Substitutions in an antibody Fv against a MoaD/ThiS family protein

The target is a MoaD/ThiS family protein from Actinomycetaceae: MRITIRYFAAASAAVGTESAVIEVADDSNETVVDLVRRSTDRDIDDLLAASSFLVNEELVDAQATLAQALGASSLSDEAVTSVADRSGIRLDVLPPFAGG

The starting Fv, with heavy (HC) and light (LC) chains each numbered sequentially: VH: EVQLQESGPSLVKPSQTLSLTCSVTGDSVTSAHWSWIRKFPGNKLEYMGYISEDGVRVYHPSLKSRISITRDTSKNQYYLQLNSVTTEDTATYYCARGQLDYWGQGTSVTVSS VL: DIVLTQSPATLSVTPGDSVSLSCRASQSVYSYLHWYQQKSHESPRLLIKYASTRVSGIPSRFSGSGSGTDFTLSINSVETEDFGMYFCQQALRAVTTFGGGTKLEIK

Predicted structure:
């Protein structure tokens, strides 16, 4: 399946784009943070350690798998494929504000 | 059945802009991401970039300063614009869908005086 | 950048031979590696996705294996229509790269 990653604020500057599309295998056990890390050639580990993550507008644990973040046991689950087809799957990277 | 067809000039002079069109049938340019790939003499393939379902553009870093990928949803077409071409941009240019599962036939472009 | 190195550059065989084509990645791509065939005057055709999954309509003589950095495309009993270029592609990154290709030619 394909997912869209959106990089907000400092994350956009660190990656060099506001959005990317990556492929995710149907049997993937990659975590949310793993997916963001591999989306780019840039070293963003410090950014990721400080960031929060949303999957389809719901806050998720950085160490959750994508399936867990979507409330499923597998990315092949019909509930997951239905969401992907209907509205798509978005992963948002939200770094902390600079003043805080 | 998804089909893609490239069109545009076969000869472009150095320093000019290369402009290509991909016409898509059997799918919508808003339902997937759409890519441009080129094959150089010597069979090297280079992924140039894409335009996403939402219209977001992502480019290969080496081309970012001179490439533009756009679309026209009313014509179901998307476009490649490559500025300031040199003879090293001579290649066969392909449009392709998504995970590169559907490709156009390719169009040969020569950059020469 | 992830560099994909394909070997050999050229492989000369007789129809009926079984062959293996190598693709090596400069860093792990897990199973995010795809294989393409390109015959003369044609566009590339996706054969194998995610290292080992044959695309629908691809003959069973084609198979893929490997993970991480070392990948193999195998063709059991090469047919005359199989001659052409073969490319691997990493699909790990948002910006993908291709290997340099292996030319499969008649001996």
């Amino acid at each position: 399946m394909r997912i869209t990653i959106r990089y907000f604020a400092a994350a956009s500057a660190a990656v060099g784009t506001e959005s990317a599309v990556i492929e995710v295998a149907d049997d993937s056990n990659e975590t949310v943070v793993d997916l963001v890390r591999r989306s780019t050639d840039r070293d963003i580990d410090d950014l990721l350690a400080a960031s929060s993550f949303l999957v389809n507008e719901e806050l998720v644990d950085a160490q959750a798998t994508l399936a867990q973040a979507l409330g499923a046991s597998s990315l092949s689950d019909e509930a997951v494929t239905s969401v992907a087809d209907r509205s798509g799957i978005r992963l948002d990277v939200l770094p902390p504000f600079a003043g805080g | 059945e998804v089909q893609l067809q490239e069109s545009g000039p076969s000869l472009v002079k150095p320093s000019q802009t290369l402009s290509l069109t991909c016409s898509v049938t059997g799918d919508s340019v808003t339902s997937a991401h759409w890519s441009w790939i080129r094959k150089f003499p010597g069979n090297k393939l280079e992924y140039m970039g894409y335009i996403s379902e939402d219209g977001v553009r992502v480019y290969h870093p080496s081309l970012k300063s001179r490439i533009s990928i756009t679309r026209d949803t009313s014509k179901n077409q998307y476009y490649l614009q490559l500025n300031s071409v040199t003879t090293e941009d001579t290649a066969t240019y392909y449009c392709a869908r998504g995970q590169l599962d559907y490709w156009g036939q390719g169009t040969s472009v020569t950059v020469s005086s | 950048d992830i560099v994909l190195t394909q070997s050999p550059a050229t492989l000369s065989v007789t129809p009926g031979d079984s062959v293996s084509l190598s693709c090596r990645a400069s860093q792990s791509v897990y199973s995010y590696l795809h294989w393409y065939q390109q015959k003369s005057h044609e566009s590339p055709r996706l054969l194998i996705k995610y290292a080992s999954t044959r695309v629908s309509g691809i003959p069973s003589r084609f198979s893929g294996s490997g993970s991480g950095t070392d990948f193999t495309l195998s063709i059991n009993s090469v047919e005359t229509e199989d001659f052409g270029m073969y490319f691997c592609q990493q699909a790990l990154r948002a910006v993908t790269t291709f290997g340099g290709g292996t030319k499969l030619e008649i001996k």

Every structure here, and every gain, loss or lack of change, is estimated by computation rather than measured.

Step 1. With the starting Fv as the baseline, what does HC Q99E do in CDR-H3?

Prediction: The substitution is deleterious and is dropped. HC Gln99 rests against target Arg2, and glutamate does the same without forming the salt bridge its charge might suggest. The contacts do not explain the loss.

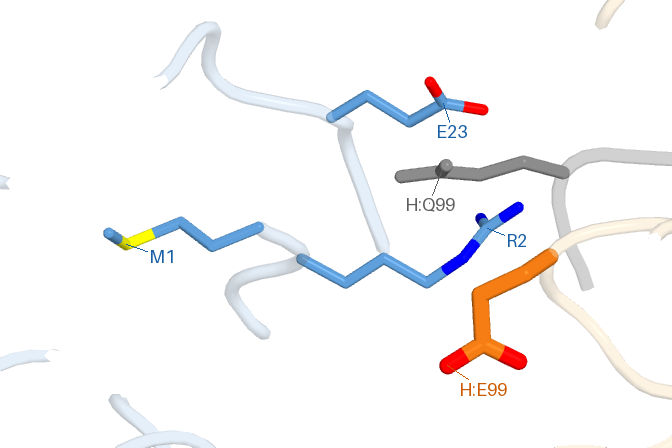
HC Q99E near target Met1, Arg2 and Glu23, with the old side chain gray, the new one orange and target residues blue. Here and below, any dashes link polar atoms that lie close in one sampled model; the discussion ignores those that don't recur across predictions.

Step 2. How does HC S52D + LC Y32H, in CDR-H2 and CDR-L1, fare?

Prediction: The pair is strongly disfavored by the calculation, so the baseline stands. LC Tyr32 lies against target Val24, Ala25, Glu30 and Arg38, hydrogen bonding to the last two and to the Ala25 backbone. HC Ser52 only grazes target Val21. The variant cannot be placed reliably on the target. Histidine may be too short to replace the tyrosine's network, but the two substitutions' effects cannot be separated.

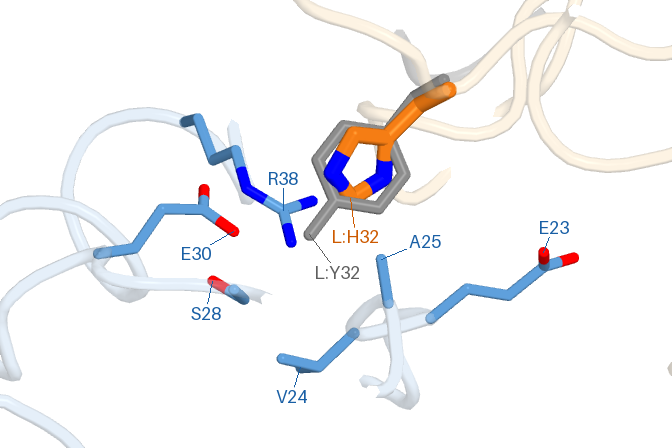
LC Y32H overlaid on the baseline pose, with target Val24, Ala25, Glu30 and Arg38.

Step 3. What follows from LC Y50D in CDR-L2?

Prediction: It is severely damaging and is discarded. LC Tyr50 hydrogen bonds to target Glu23 and covers Ala25, whereas the aspartate variant has no dependable modelled arrangement. Aspartate probably costs the ring's packing while bringing a negative charge close to that glutamate.

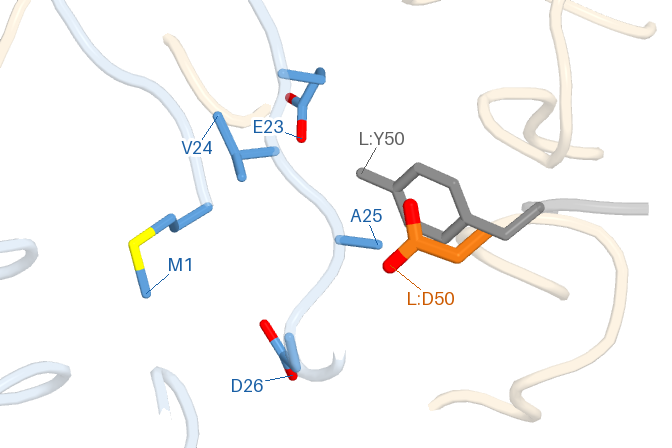
LC Y50D beside target Glu23, Ala25 and Asp26.

Step 4. What is the effect of LC R93F in CDR-L3?

Prediction: The calculation heavily disfavors it, and arginine stays. LC Arg93 forms a salt bridge with target Asp41, hydrogen bonds to the backbone of Arg38 and Thr40, and leans on Thr40. Phenylalanine has neither a charge nor side-chain hydrogen bond donors, which may be why no convincing complex emerges.

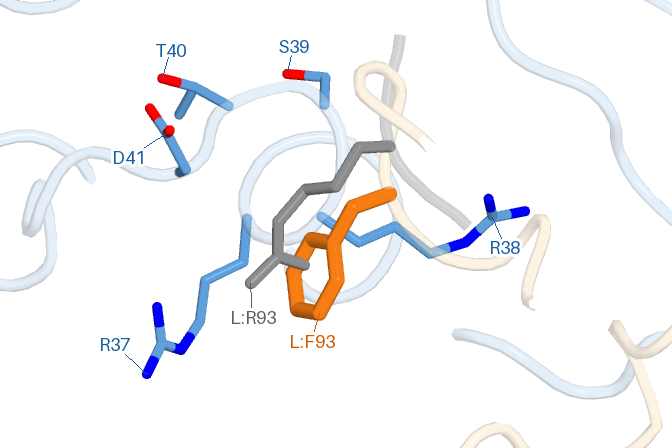
LC R93F with target Arg38, Thr40 and Asp41.

Step 5. How does the design respond to HC Y50M in CDR-H2?

Prediction: The change is highly deleterious and is not kept. HC Tyr50 sits against target Val21 and hydrogen bonds to its backbone. With methionine, the Fv's placement becomes uncertain. A flexible hydrophobic chain seems a poor replacement for a rigid ring that holds a hydroxyl toward the target's strand.

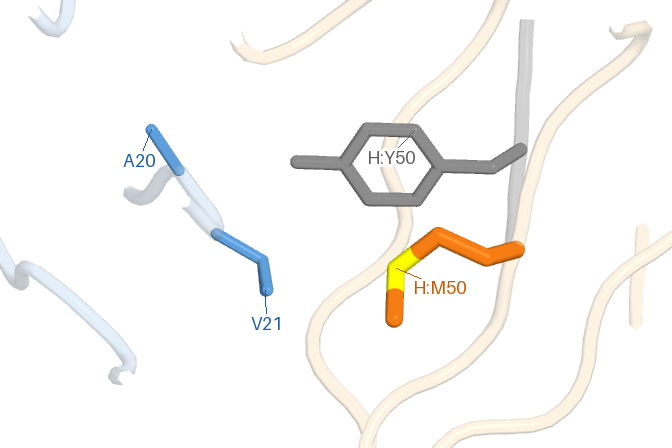
HC Y50M next to target Ala20 and Val21.

Step 6. What happens with LC A94I in CDR-L3?

Prediction: This is very damaging, leaving the baseline unchanged. LC Ala94 shares a backbone-to-backbone hydrogen bond with target Ser39, and the variant gives no trustworthy structure for comparison. Such a bond needs the main chains close together, an approach that a bulky, branched side chain could obstruct.

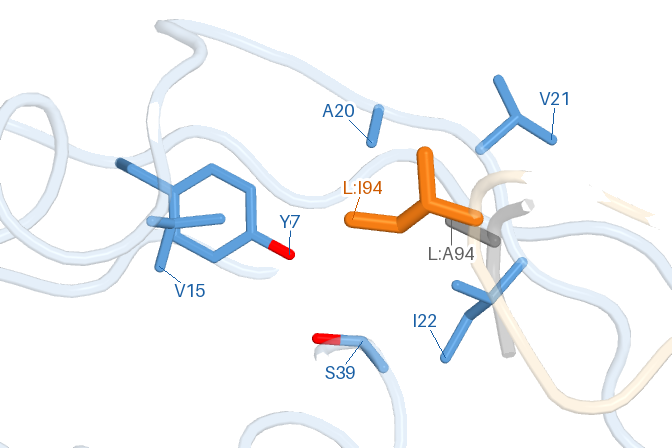
LC A94I among target Ala20, Val21, Ile22 and Ser39.

Step 7. What does HC Q99K + LC A94M do across the two CDR3 loops?

Prediction: The combination is strongly deleterious, and neither substitution is retained. In the baseline, HC Gln99 contacts target Arg2 and LC Ala94 bonds to the target Ser39 backbone. The variant's position is unresolved. Lysine might repel the arginine, and methionine might crowd the backbone as proposed for isoleucine, but either could account for the result.

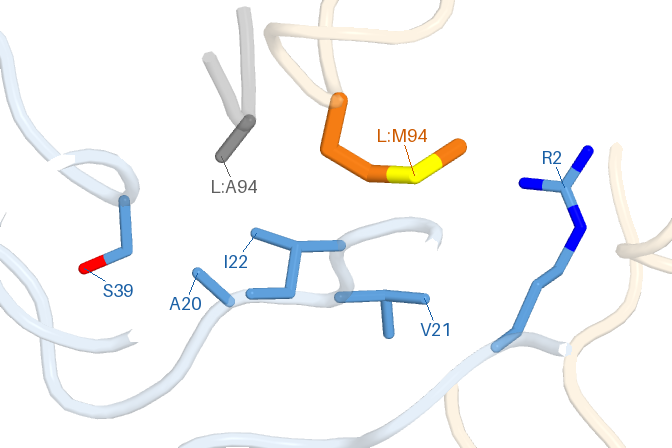
LC A94M with target Ala20, Val21, Ile22 and Ser39.

Step 8. How does LC Y50F compare with the baseline?

Prediction: It is tolerated, with no clear gain, so tyrosine remains. Removing the hydroxyl loses the hydrogen bond to target Glu23, but the ring lies along Glu23, Val24 and Ala25. Set beside the aspartate result, this suggests that aromatic packing matters more here than the hydrogen bond.

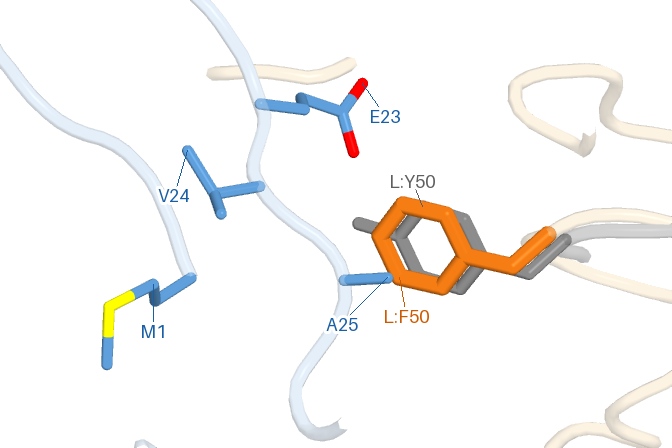
LC Y50F alongside target Glu23, Val24 and Ala25.

Step 9. What comes of HC R57Y in CDR-H2?

Prediction: The effect is neutral, and the substitution is not adopted. Both arginine and tyrosine merely brush target Thr17. The position is probably too peripheral for an exchange of charge for a ring to matter.

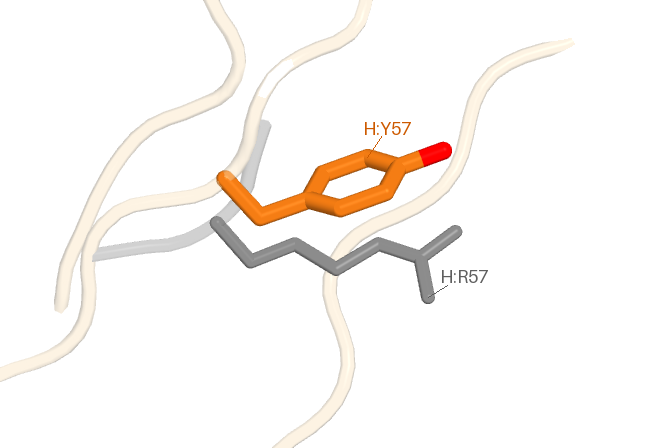
HC R57Y, with no target residue near enough to be drawn.

Step 10. What does HC H33D do in CDR-H1?

Prediction: It is beneficial and enters the baseline. HC His33 hydrogen bonds to target Arg2 and touches both Arg2 and Val21. Aspartate keeps the valine contact and forms a salt bridge with the arginine. Pairing that positive side chain with a full negative charge is the likely source of the gain.

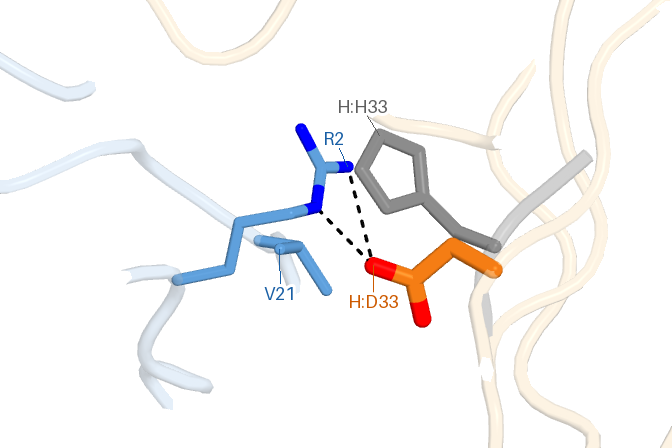
HC H33D with target Arg2 and Val21.

Step 11. How does HC S52N fare in CDR-H2?

Prediction: The calculation finds it neutral, and serine is kept. HC Ser52 skims target Val21, while the longer asparagine also comes within marginal reach of Thr4 and Ser19. These glancing contacts apparently add too little to count.

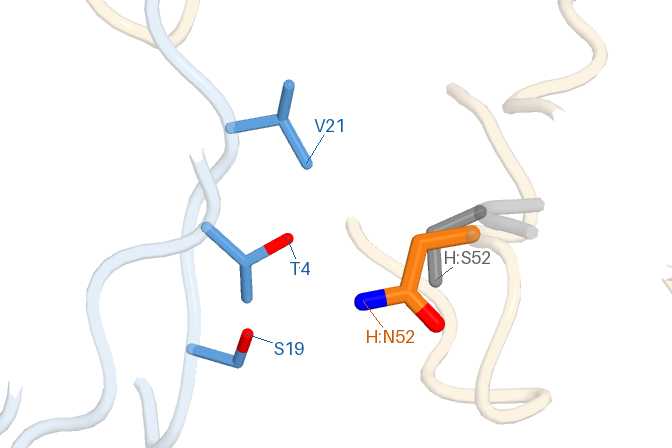
HC S52N near target Thr4, Ser19 and Val21.

Step 12. What is the result of LC Y30R + V95L, in CDR-L1 and CDR-L3?

Prediction: The pair is favored by the calculation, and both are carried forward. Neither original residue has a persistent contact with the target. The new LC Arg30 reaches target Glu30 and forms a salt bridge, while LC Leu95 still has no steady partner. The added charge pair is a plausible explanation, although neither substitution is tested alone.

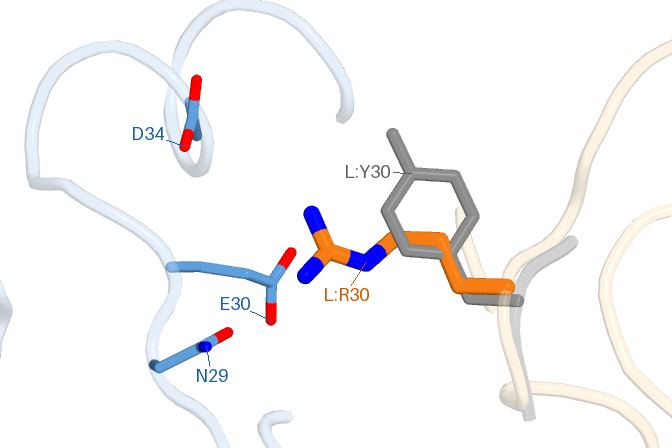
LC Y30R with target Asn29, Glu30 and Asp34.

Step 13. What happens with LC L92F in CDR-L3?

Prediction: This substitution is advantageous and joins the baseline. Leucine and phenylalanine both lie against target Arg38 and hydrogen bond to it through their own backbone. A flat ring may fit the arginine better, perhaps through a cation–π interaction, but the unchanged contacts do not establish a cause.

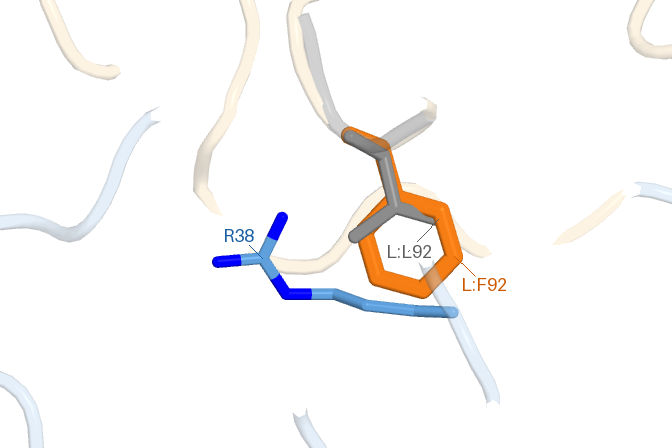
LC L92F beside target Arg38.

Step 14. How does the design respond to LC Y50W?

Prediction: The outcome is neutral, so the baseline holds. In the current complex, LC Tyr50 rests on target Ala25 without its earlier hydrogen bond to Glu23. Tryptophan makes a bond to that glutamate and covers target Ala25 and Asp26. The lack of benefit again suggests that an aromatic ring is enough here.

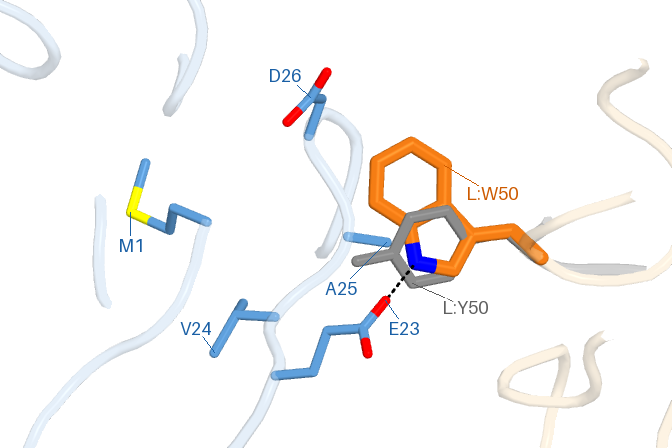
LC Y50W near target Glu23, Ala25 and Asp26.

Step 15. What does LC Y32W do in CDR-L1?

Prediction: It is severely deleterious and is rejected. Tryptophan still touches target Glu30 and Arg38 and gains a hydrogen bond to the Glu23 backbone. However, it loses tyrosine's hydrogen bonds to target Ala25, Glu30 and Arg38, along with the packing against Val24 and Ala25. This site appears to need tyrosine's particular shape and hydroxyl.

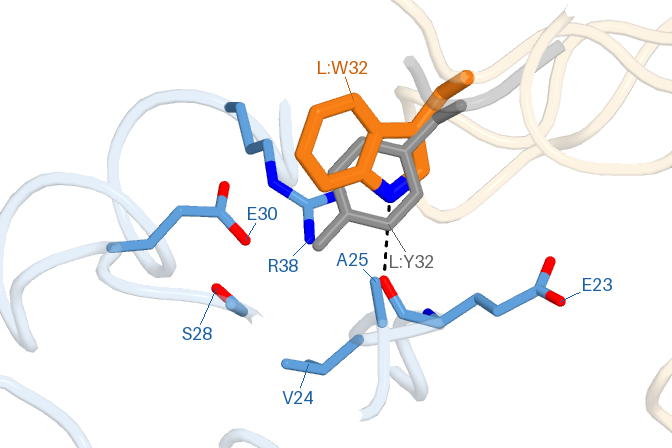
LC Y32W among target Glu23, Val24, Ala25, Glu30 and Arg38.

The best design carries HC H33D + LC Y30R + LC L92F + LC V95L. It is strongly favored over the start by the calculation, and its interface is modelled with confidence: VH: EVQLQESGPSLVKPSQTLSLTCSVTGDSVTSADWSWIRKFPGNKLEYMGYISEDGVRVYHPSLKSRISITRDTSKNQYYLQLNSVTTEDTATYYCARGQLDYWGQGTSVTVSS VL: DIVLTQSPATLSVTPGDSVSLSCRASQSVRSYLHWYQQKSHESPRLLIKYASTRVSGIPSRFSGSGSGTDFTLSINSVETEDFGMYFCQQAFRALTTFGGGTKLEIK

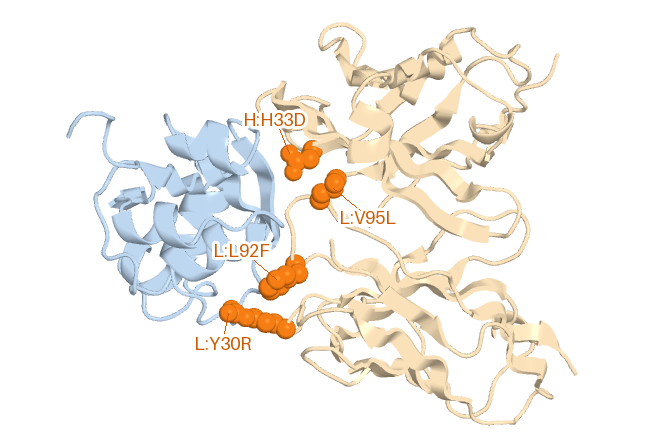
The final complex, with the target pale blue, the binder pale orange and side chains that differ from the start as orange spheres.

Against this target, the predictions favor a binder that keeps a set of closely fitted polar contacts. LC Tyr32 links target Ala25, Glu30 and Arg38, and HC Tyr50 bonds to the target Val21 backbone. LC Arg93 engages target Asp41 and the nearby backbone, while a small residue at LC 94 appears to let the main chain meet target Ser39.

Around these, the predictions favor partners for the target's charged residues: aspartate at HC 33 for Arg2, phenylalanine at LC 92 against Arg38, and probably arginine at LC 30 for Glu30, which is tested only together with LC V95L. LC 50 accepts tyrosine, phenylalanine or tryptophan about equally. The fringe substitutions HC S52N and HC R57Y offer no clear gain.

The calculations argue against an acidic residue at LC 50 or HC 99, added bulk at LC 94, and replacements that give up the hydrogen bonds of LC Tyr32, LC Arg93 or HC Tyr50.